# Substitutions in a nanobody directed at a Pseudomonas short-chain dehydrogenase

The target is a short-chain dehydrogenase from Pseudomonas, or possibly one domain of it. The binding site comprises two helical segments and the proline-rich tail that follows the second.

Target sequence: MPDLIPLSSNPSSTPVLLVDTSRSYIDLQECAEQRLNAVRGLLYSLAVMNVTLADASDLRNISEVAHLLTEDACDLARAAHQAAMRELQQAPAKPPTP

Starting nanobody (VHH) sequence: EVQLVESGGGLVQPGGSLTLSCAASGFTFRLIVMAWYRQAPGKKRELVAGISGAGLTKYDDSVKGRFTISRDNAKNSVYLQMNSLRAEDTAVYYCARLVIVSRSSYDVVWGQGTLVTVSS

In silico complex, binder last:
Amino acid sequence: MPDLIPLSSNPSSTPVLLVDTSRSYIDLQECAEQRLNAVRGLLYSLAVMNVTLADASDLRNISEVAHLLTEDACDLARAAHQAAMRELQQAPAKPPTP
Amino acid sequence: EVQLVESGGGLVQPGGSLTLSCAASGFTFRLIVMAWYRQAPGKKRELVAGISGAGLTKYDDSVKGRFTISRDNAKNSVYLQMNSLRAEDTAVYYCARLVIVSRSSYDVVWGQGTLVTVSS
């Protein structure tokens, strides 16, 4: 049973991009980490590259990509946190013994 | 192969403390729900404490305030700090890996258990 919640990064009040918050903690957390790892790689590349010919539009473009990825990662991490709570509550109090 | 190895059990006086450890191997530890269960003589195995991959914790009411579950992802280990021990805490304590498969099903891997005896 999917439970779809809009991402904050949607460009308008009518959302297109949705998160299935019914997914497991592992699934949601890995998606969040994928975005964060991409930002980490982007920023590392900026730190080591020669950028003497970059201009303000280059900085704006890079900043917008990092912002989108981190915004999505925050939403996914929030959903992952809720999934972690749900899964912990599902732990059986008295499991059948082997 | 998934393995859970408990240690730290023993004999302790009422009011004493013990720390149980569980070393995990054979799976990606950092995201998995881990738990401690206990089984007293003649009783069913019951949840003591659980800890999610995010570090959220849950405790049985009988141990709240006395026991603390924690995890160390760098060492693939989960711990149970037991303080203010009572005779009714006497049991075999089991480390468990819990994977929620669906809303109504789960997969559990158990360790071998470690005996804790609280006796004066």

All structures and binding outcomes described here are computed rather than measured. Numbering is sequential along each chain and follows no antibody scheme. Residues belong to the binder unless labelled as the target's. Each mutant is built on and compared with the current lead, initially the starting nanobody.

## 1. A54→Y

Once A54→Y is introduced, the nanobody becomes a weaker binder in the prediction. A54 in CDR2 rests against target Y25, whereas the mutant has no reliable bound arrangement. A space suited to a methyl group may be too tight for a phenol ring. Alanine stays.

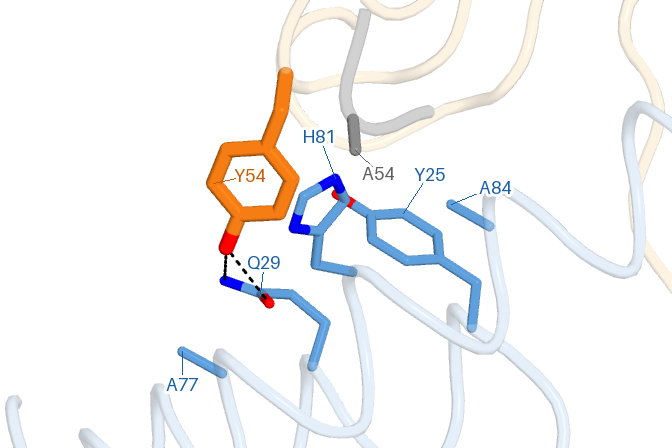
A54→Y, with the old side chain in gray, the new in orange, and target residues including Y25, Q29 and H81 in blue. These views use one predicted model apiece and draw its polar contacts as dashes; a bond that most other predictions lack is treated as absent in the text.

## 2. K58→E and L98→I

The K58→E, L98→I variant looks, as modelled, like a worse binder than the current lead and is set aside. K58 in CDR2 lies against target L88, and L98 in CDR3 against target A91. The new contacts are uncertain. Charge reversal near the end of the target helix could be unfavorable, as could isoleucine's different branching.

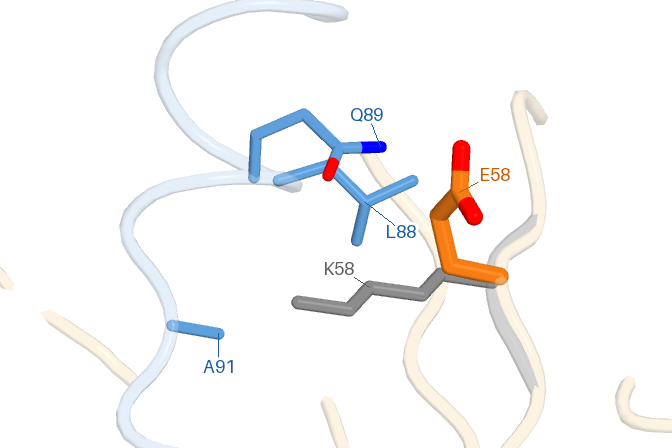
K58→E laid onto the earlier design's pose, near target L88, Q89 and A91.

## 3. I51→L and L56→P

Together, I51→L and L56→P are expected to weaken binding, and neither is kept. In CDR2, I51 only grazes target L88, while L56 covers target H81, A84 and M85 on one helical face. The mutant cannot be placed reliably. Proline plausibly removes hydrophobic coverage and constrains the loop, although its effect is not isolated.

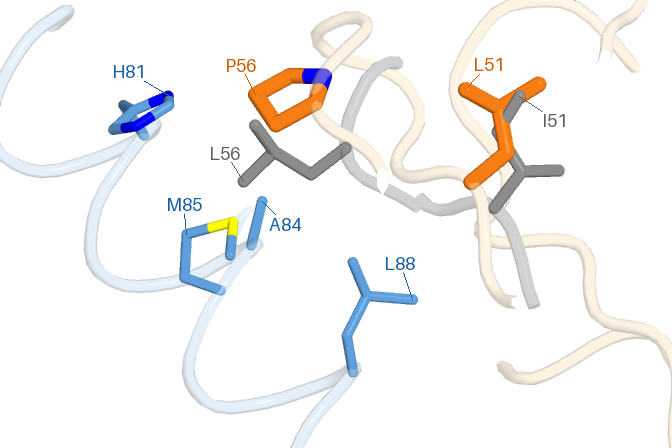
L56→P and I51→L with target H81, A84, M85 and L88.

## 4. I100→Y

With I100→Y in place, the nanobody is predicted to become a tighter binder. In CDR3, isoleucine contacts target E87 and Q90, whereas tyrosine spans target E87 and S24, suggesting that the larger ring bridges the two segments of the site.

Elsewhere, K58 and Y106 gain hydrogen bonds to the backbone of target Q89 and E87, respectively. R45 meets target T97, while L98 eases away from target A91. This mutant becomes the current lead.

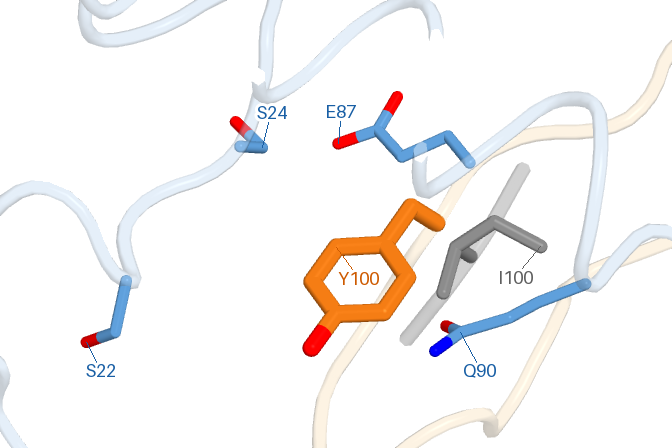
I100→Y with target S22, S24, E87 and Q90.

## 5. I51→Y

The modelled I51→Y variant looks like a far worse binder than the current lead, so isoleucine stays. Its marginal contact with target L88 does not explain so large a loss, and the mutant gives no dependable complex. This position usually points into the nanobody's core, where a bulky ring might distort CDR2.

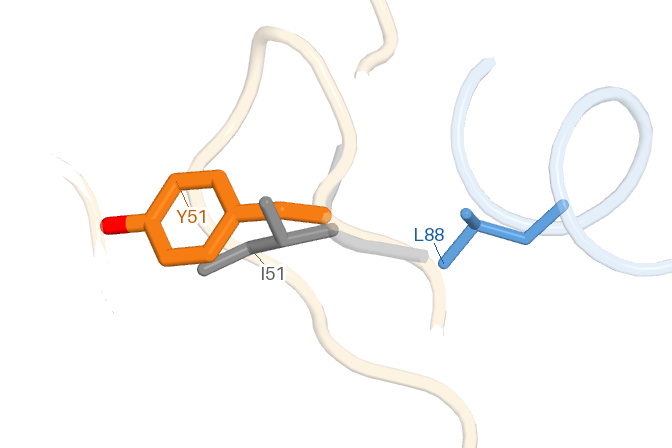
I51→Y beside target L88.

## 6. R30→G and I51→V

The combination of R30→G and I51→V is expected to weaken binding greatly and is dropped. R30 in CDR1 forms a salt bridge with target E33, and I51 skims target L88. The mutant's contacts are unresolved, but glycine cannot supply the charge pair and may loosen the loop. The smaller valine could also leave CDR2 less well supported.

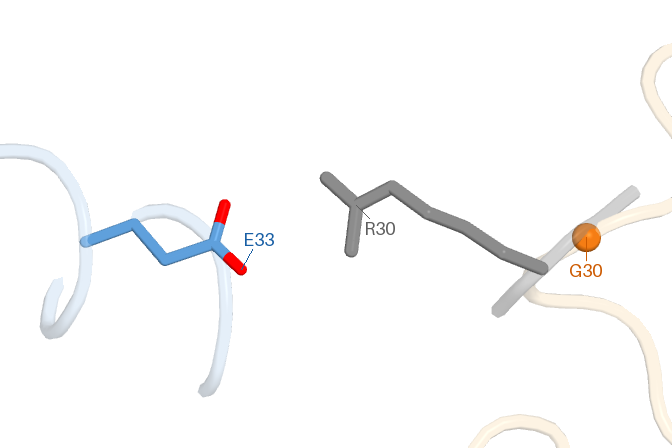
R30→G beside target E33.

## 7. R30→L and L31→Q

Once R30→L and L31→Q are introduced, predicted binding becomes weaker. L30 makes no lasting contact in place of the salt bridge to target E33. L31 nestles among target Y25, I26 and E30, of which Q31 retains only the tyrosine. Lost charge pairing and reduced hydrophobic contact may both contribute, and the current lead is unchanged.

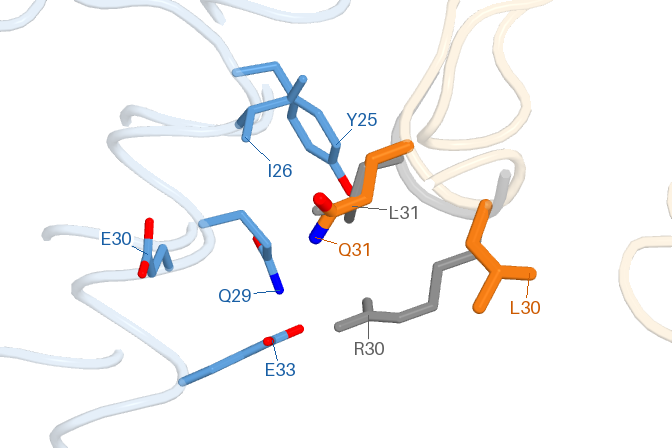
L31→Q and R30→L with target Y25, I26, E30 and E33.

## 8. Y100→R and Y106→R

In the prediction, the Y100→R, Y106→R variant looks like a far worse binder than the current lead. Y100 contacts target S24 and E87. Y106 lies along target Q90, A91 and P92 and hydrogen-bonds to the backbone of target E87. No reliable binding mode emerges for the mutant. Despite the nearby glutamate, flexible cationic side chains seem a poor replacement for this pair of rings, which are retained.

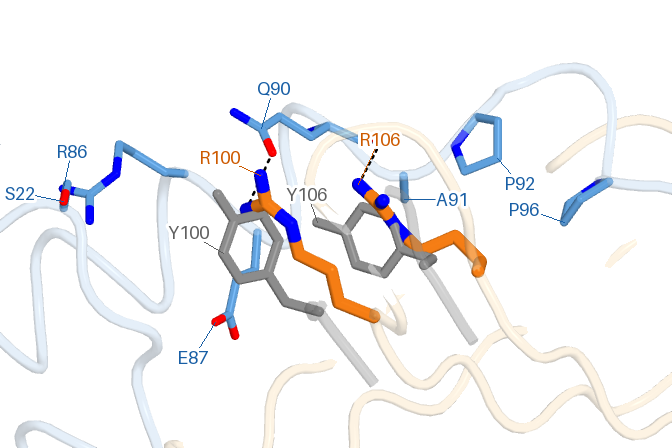
Y106→R and Y100→R with target E87, Q90, A91 and P92.

## 9. L98→F and Y100→L

Pairing L98→F with Y100→L is expected to weaken binding sharply, and neither is adopted. L98 lightly touches target A91 and P92, and Y100 spans target S24 and E87. The mutant's placement is uncertain. Phenylalanine may crowd the start of the target's tail, while leucine, like the earlier isoleucine, lacks tyrosine's reach and flat face.

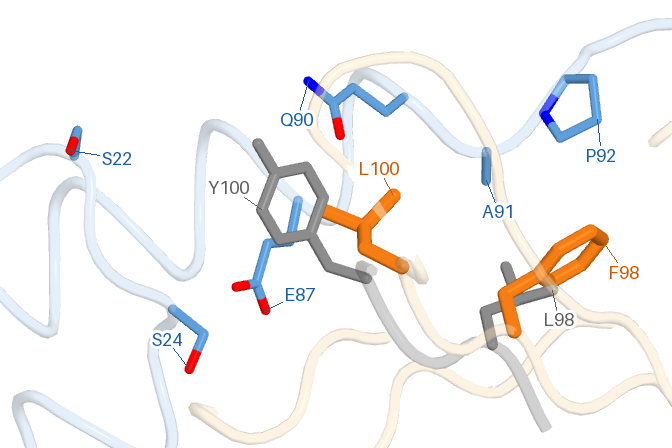
Y100→L and L98→F with target S24, E87, A91 and P92.

## 10. L31→W

With L31→W, the nanobody is predicted to become a much weaker binder. Leucine fits against target Y25, I26 and E30, whereas tryptophan yields no well-defined complex. The indole is probably too large for this patch, however suitable its hydrophobicity. L31 stays.

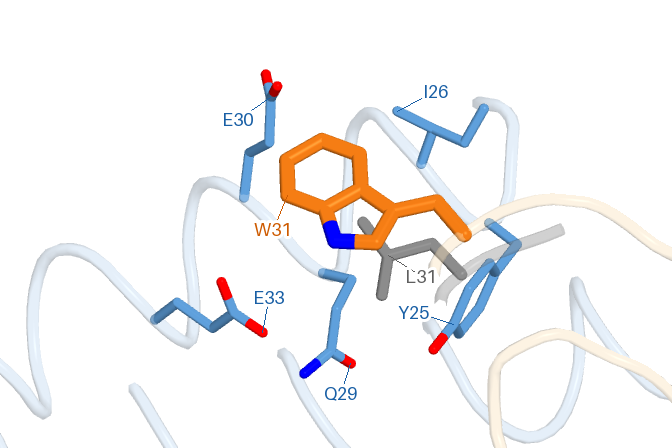
L31→W with target Y25, I26, Q29 and E30.

## 11. G50→L and R103→F

The G50→L, R103→F variant looks, by computation, like a far worse binder than the current lead and is discarded. G50 in CDR2 only brushes target L88, as R103 in CDR3 does target M1. These contacts explain little, and the mutant's are undetermined. There may be no room for leucine at position 50, but an effect of the phenylalanine cannot be excluded.

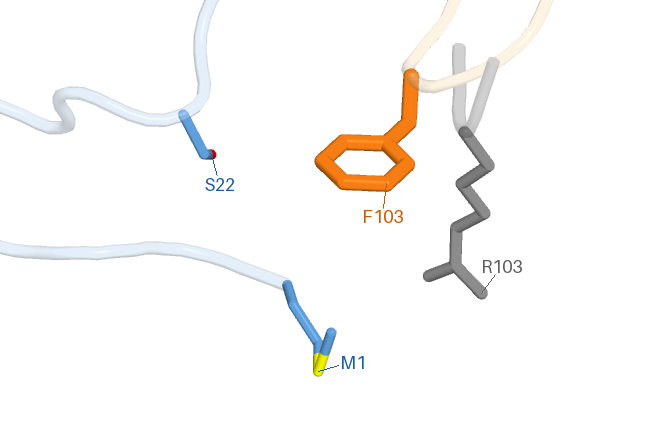
R103→F with target M1 and S22.

## 12. Y100→Q

Y100→Q is expected to weaken binding. Where tyrosine sits firmly against target S24 and E87, glutamine only skims target E87 and Q90. The framework contacts of R45 with target T97 and of E46 with target K94 also disappear. A polar group alone apparently cannot replace the ring's packing surface, and Y100 is kept.

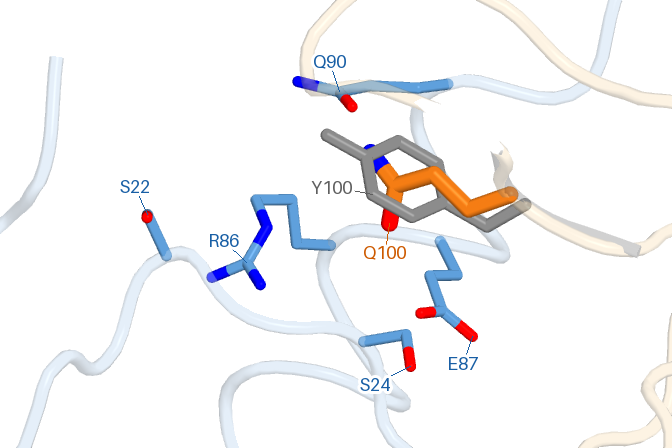
Y100→Q with target S24, E87 and Q90.

## 13. S52→F and Y100→F

Once S52→F and Y100→F are introduced, predicted binding is neither tighter nor weaker. S52 in CDR2 scarcely reaches target A84 and L88, whereas F52 lies against target E87, L88 and A91. F100 keeps the contact with target E87 but trades target S24 for Q90.

Hydrogen bonds form from the A54 backbone to target Y25, and from K58 to the backbone of target L88 and A91. However, R45, E46 and L47 lose their packing against target T97, K94 and A93, respectively. Gains around CDR2 may be offset by losses along the tail, and the current lead stands.

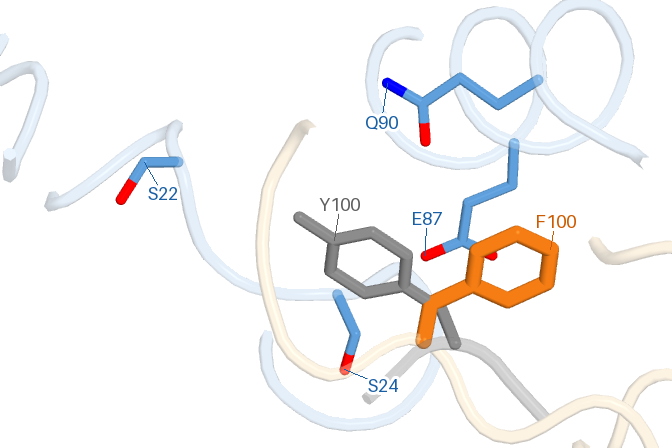
Y100→F with target S24, E87 and Q90.

## 14. R103→S and V108→I

As modelled, the R103→S, V108→I variant looks like a better binder than the current lead. Serine gives up only arginine's glancing contact with target M1. V108 has no persistent partner, but I108 reaches target P95. The extra carbon may add useful nonpolar contact with the proline ring, though removing the arginine could also help. Both CDR3 substitutions are carried forward.

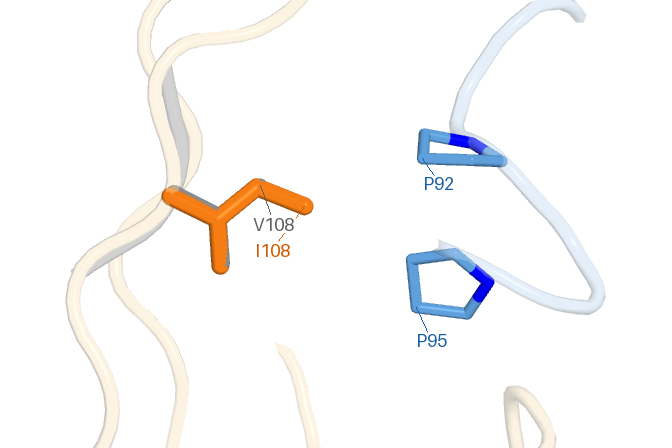
V108→I with target P92 and P95.

## 15. G53→I and S104→T

Together, G53→I and S104→T are expected to weaken binding severely and are not retained. G53 in CDR2 lies just within reach of target Y25, and S104 in CDR3 hydrogen-bonds to target Q90. The mutant has no dependable bound geometry. Isoleucine may crowd the target or strain a turn that needs glycine, and threonine's methyl group might disturb the hydrogen bond.

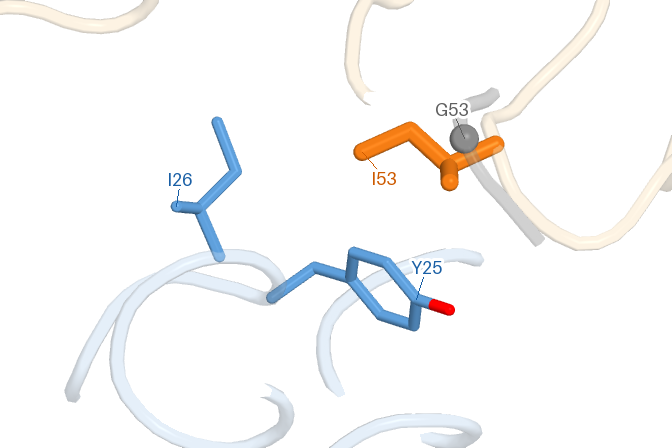
G53→I with target Y25 and I26.

## 16. V33→I and Y106→F

After V33→I and Y106→F are introduced, the nanobody is predicted to bind more tightly. V33 in CDR1 hardly meets target L88, whereas I33 rests on target E87 and L88. F106 loses tyrosine's packing and backbone hydrogen bond with target E87 but stays against target Q90, A91 and P92, suggesting that the hydroxyl is dispensable here.

E46 gains a salt bridge with target K94 and L98 returns to target A91, while I108 leaves target P95. Closer nonpolar packing may explain the gain, although neither substitution can be credited alone. Both enter the current lead.

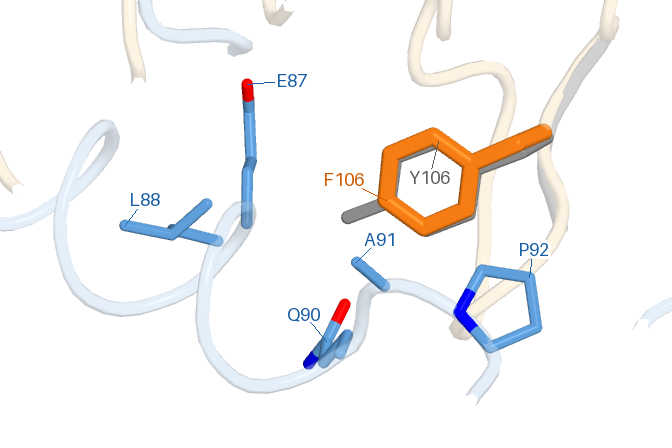
Y106→F with target E87, Q90, A91 and P92.

## 17. I51→L and L56→F

The modelled I51→L, L56→F variant looks like neither a better nor a worse binder than the current lead and is not adopted. Like the residues they replace, L51 grazes target L88 and F56 covers target H81, A84 and M85. Y100 also regains contact with target S24. The tolerance of L51 here points to proline as the likelier cause of the loss in mutant 3.

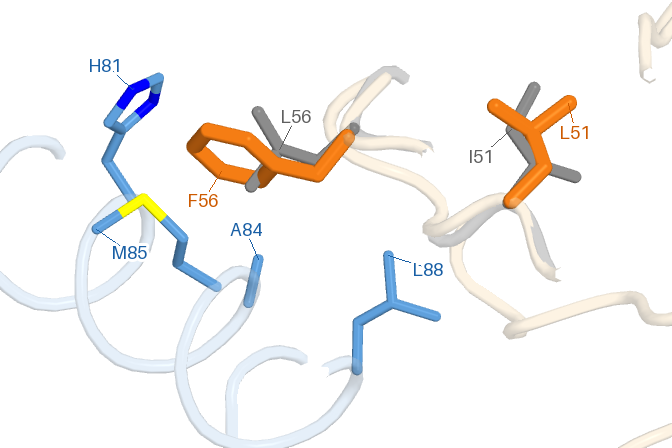
L56→F and I51→L with target H81, A84, M85 and L88.

## The final design and what the predictions favor

The best design overall is mutant 16, which carries V33→I, I100→Y, R103→S, Y106→F and V108→I. It is predicted to bind far better than the starting nanobody, with a confidently modelled interface.

Final sequence: EVQLVESGGGLVQPGGSLTLSCAASGFTFRLIIMAWYRQAPGKKRELVAGISGAGLTKYDDSVKGRFTISRDNAKNSVYLQMNSLRAEDTAVYYCARLVYVSSSSFDIVWGQGTLVTVSS

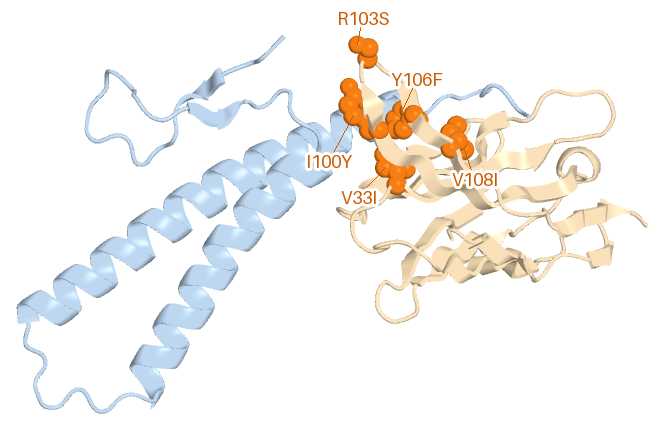
The final complex, with the target in pale blue, the binder in pale orange and side chains that differ from the start as orange spheres.

At the site's first helix, the predictions favor a positive residue at binder position 30 opposite target E33, a medium-sized hydrophobic residue at 31, and a small one at 54 beside target Y25. Along the second helix, they favor nonpolar coverage from I33 and from leucine or phenylalanine at 56, with K58 bonding to the target backbone. Aromatic rings suit 100 and 106, and tyrosine at 100 is the only improvement isolated by a single substitution.

The target's tail is held largely by the framework. Y37 and L47 hydrogen-bond to its backbone, Y37 and W110 lie against its prolines, R45 meets target T97, and E46 pairs with target K94. These positions are not varied, so their importance is inferred from contacts alone.

The predictions disfavor large rings at 31, 51 and 54, and glutamine at 100. Paired substitutions suggest, less directly, avoiding bulky replacements for G50 and G53, proline at 56, loss of positive charge at 30 or 58, and arginines in place of the rings at 100 and 106.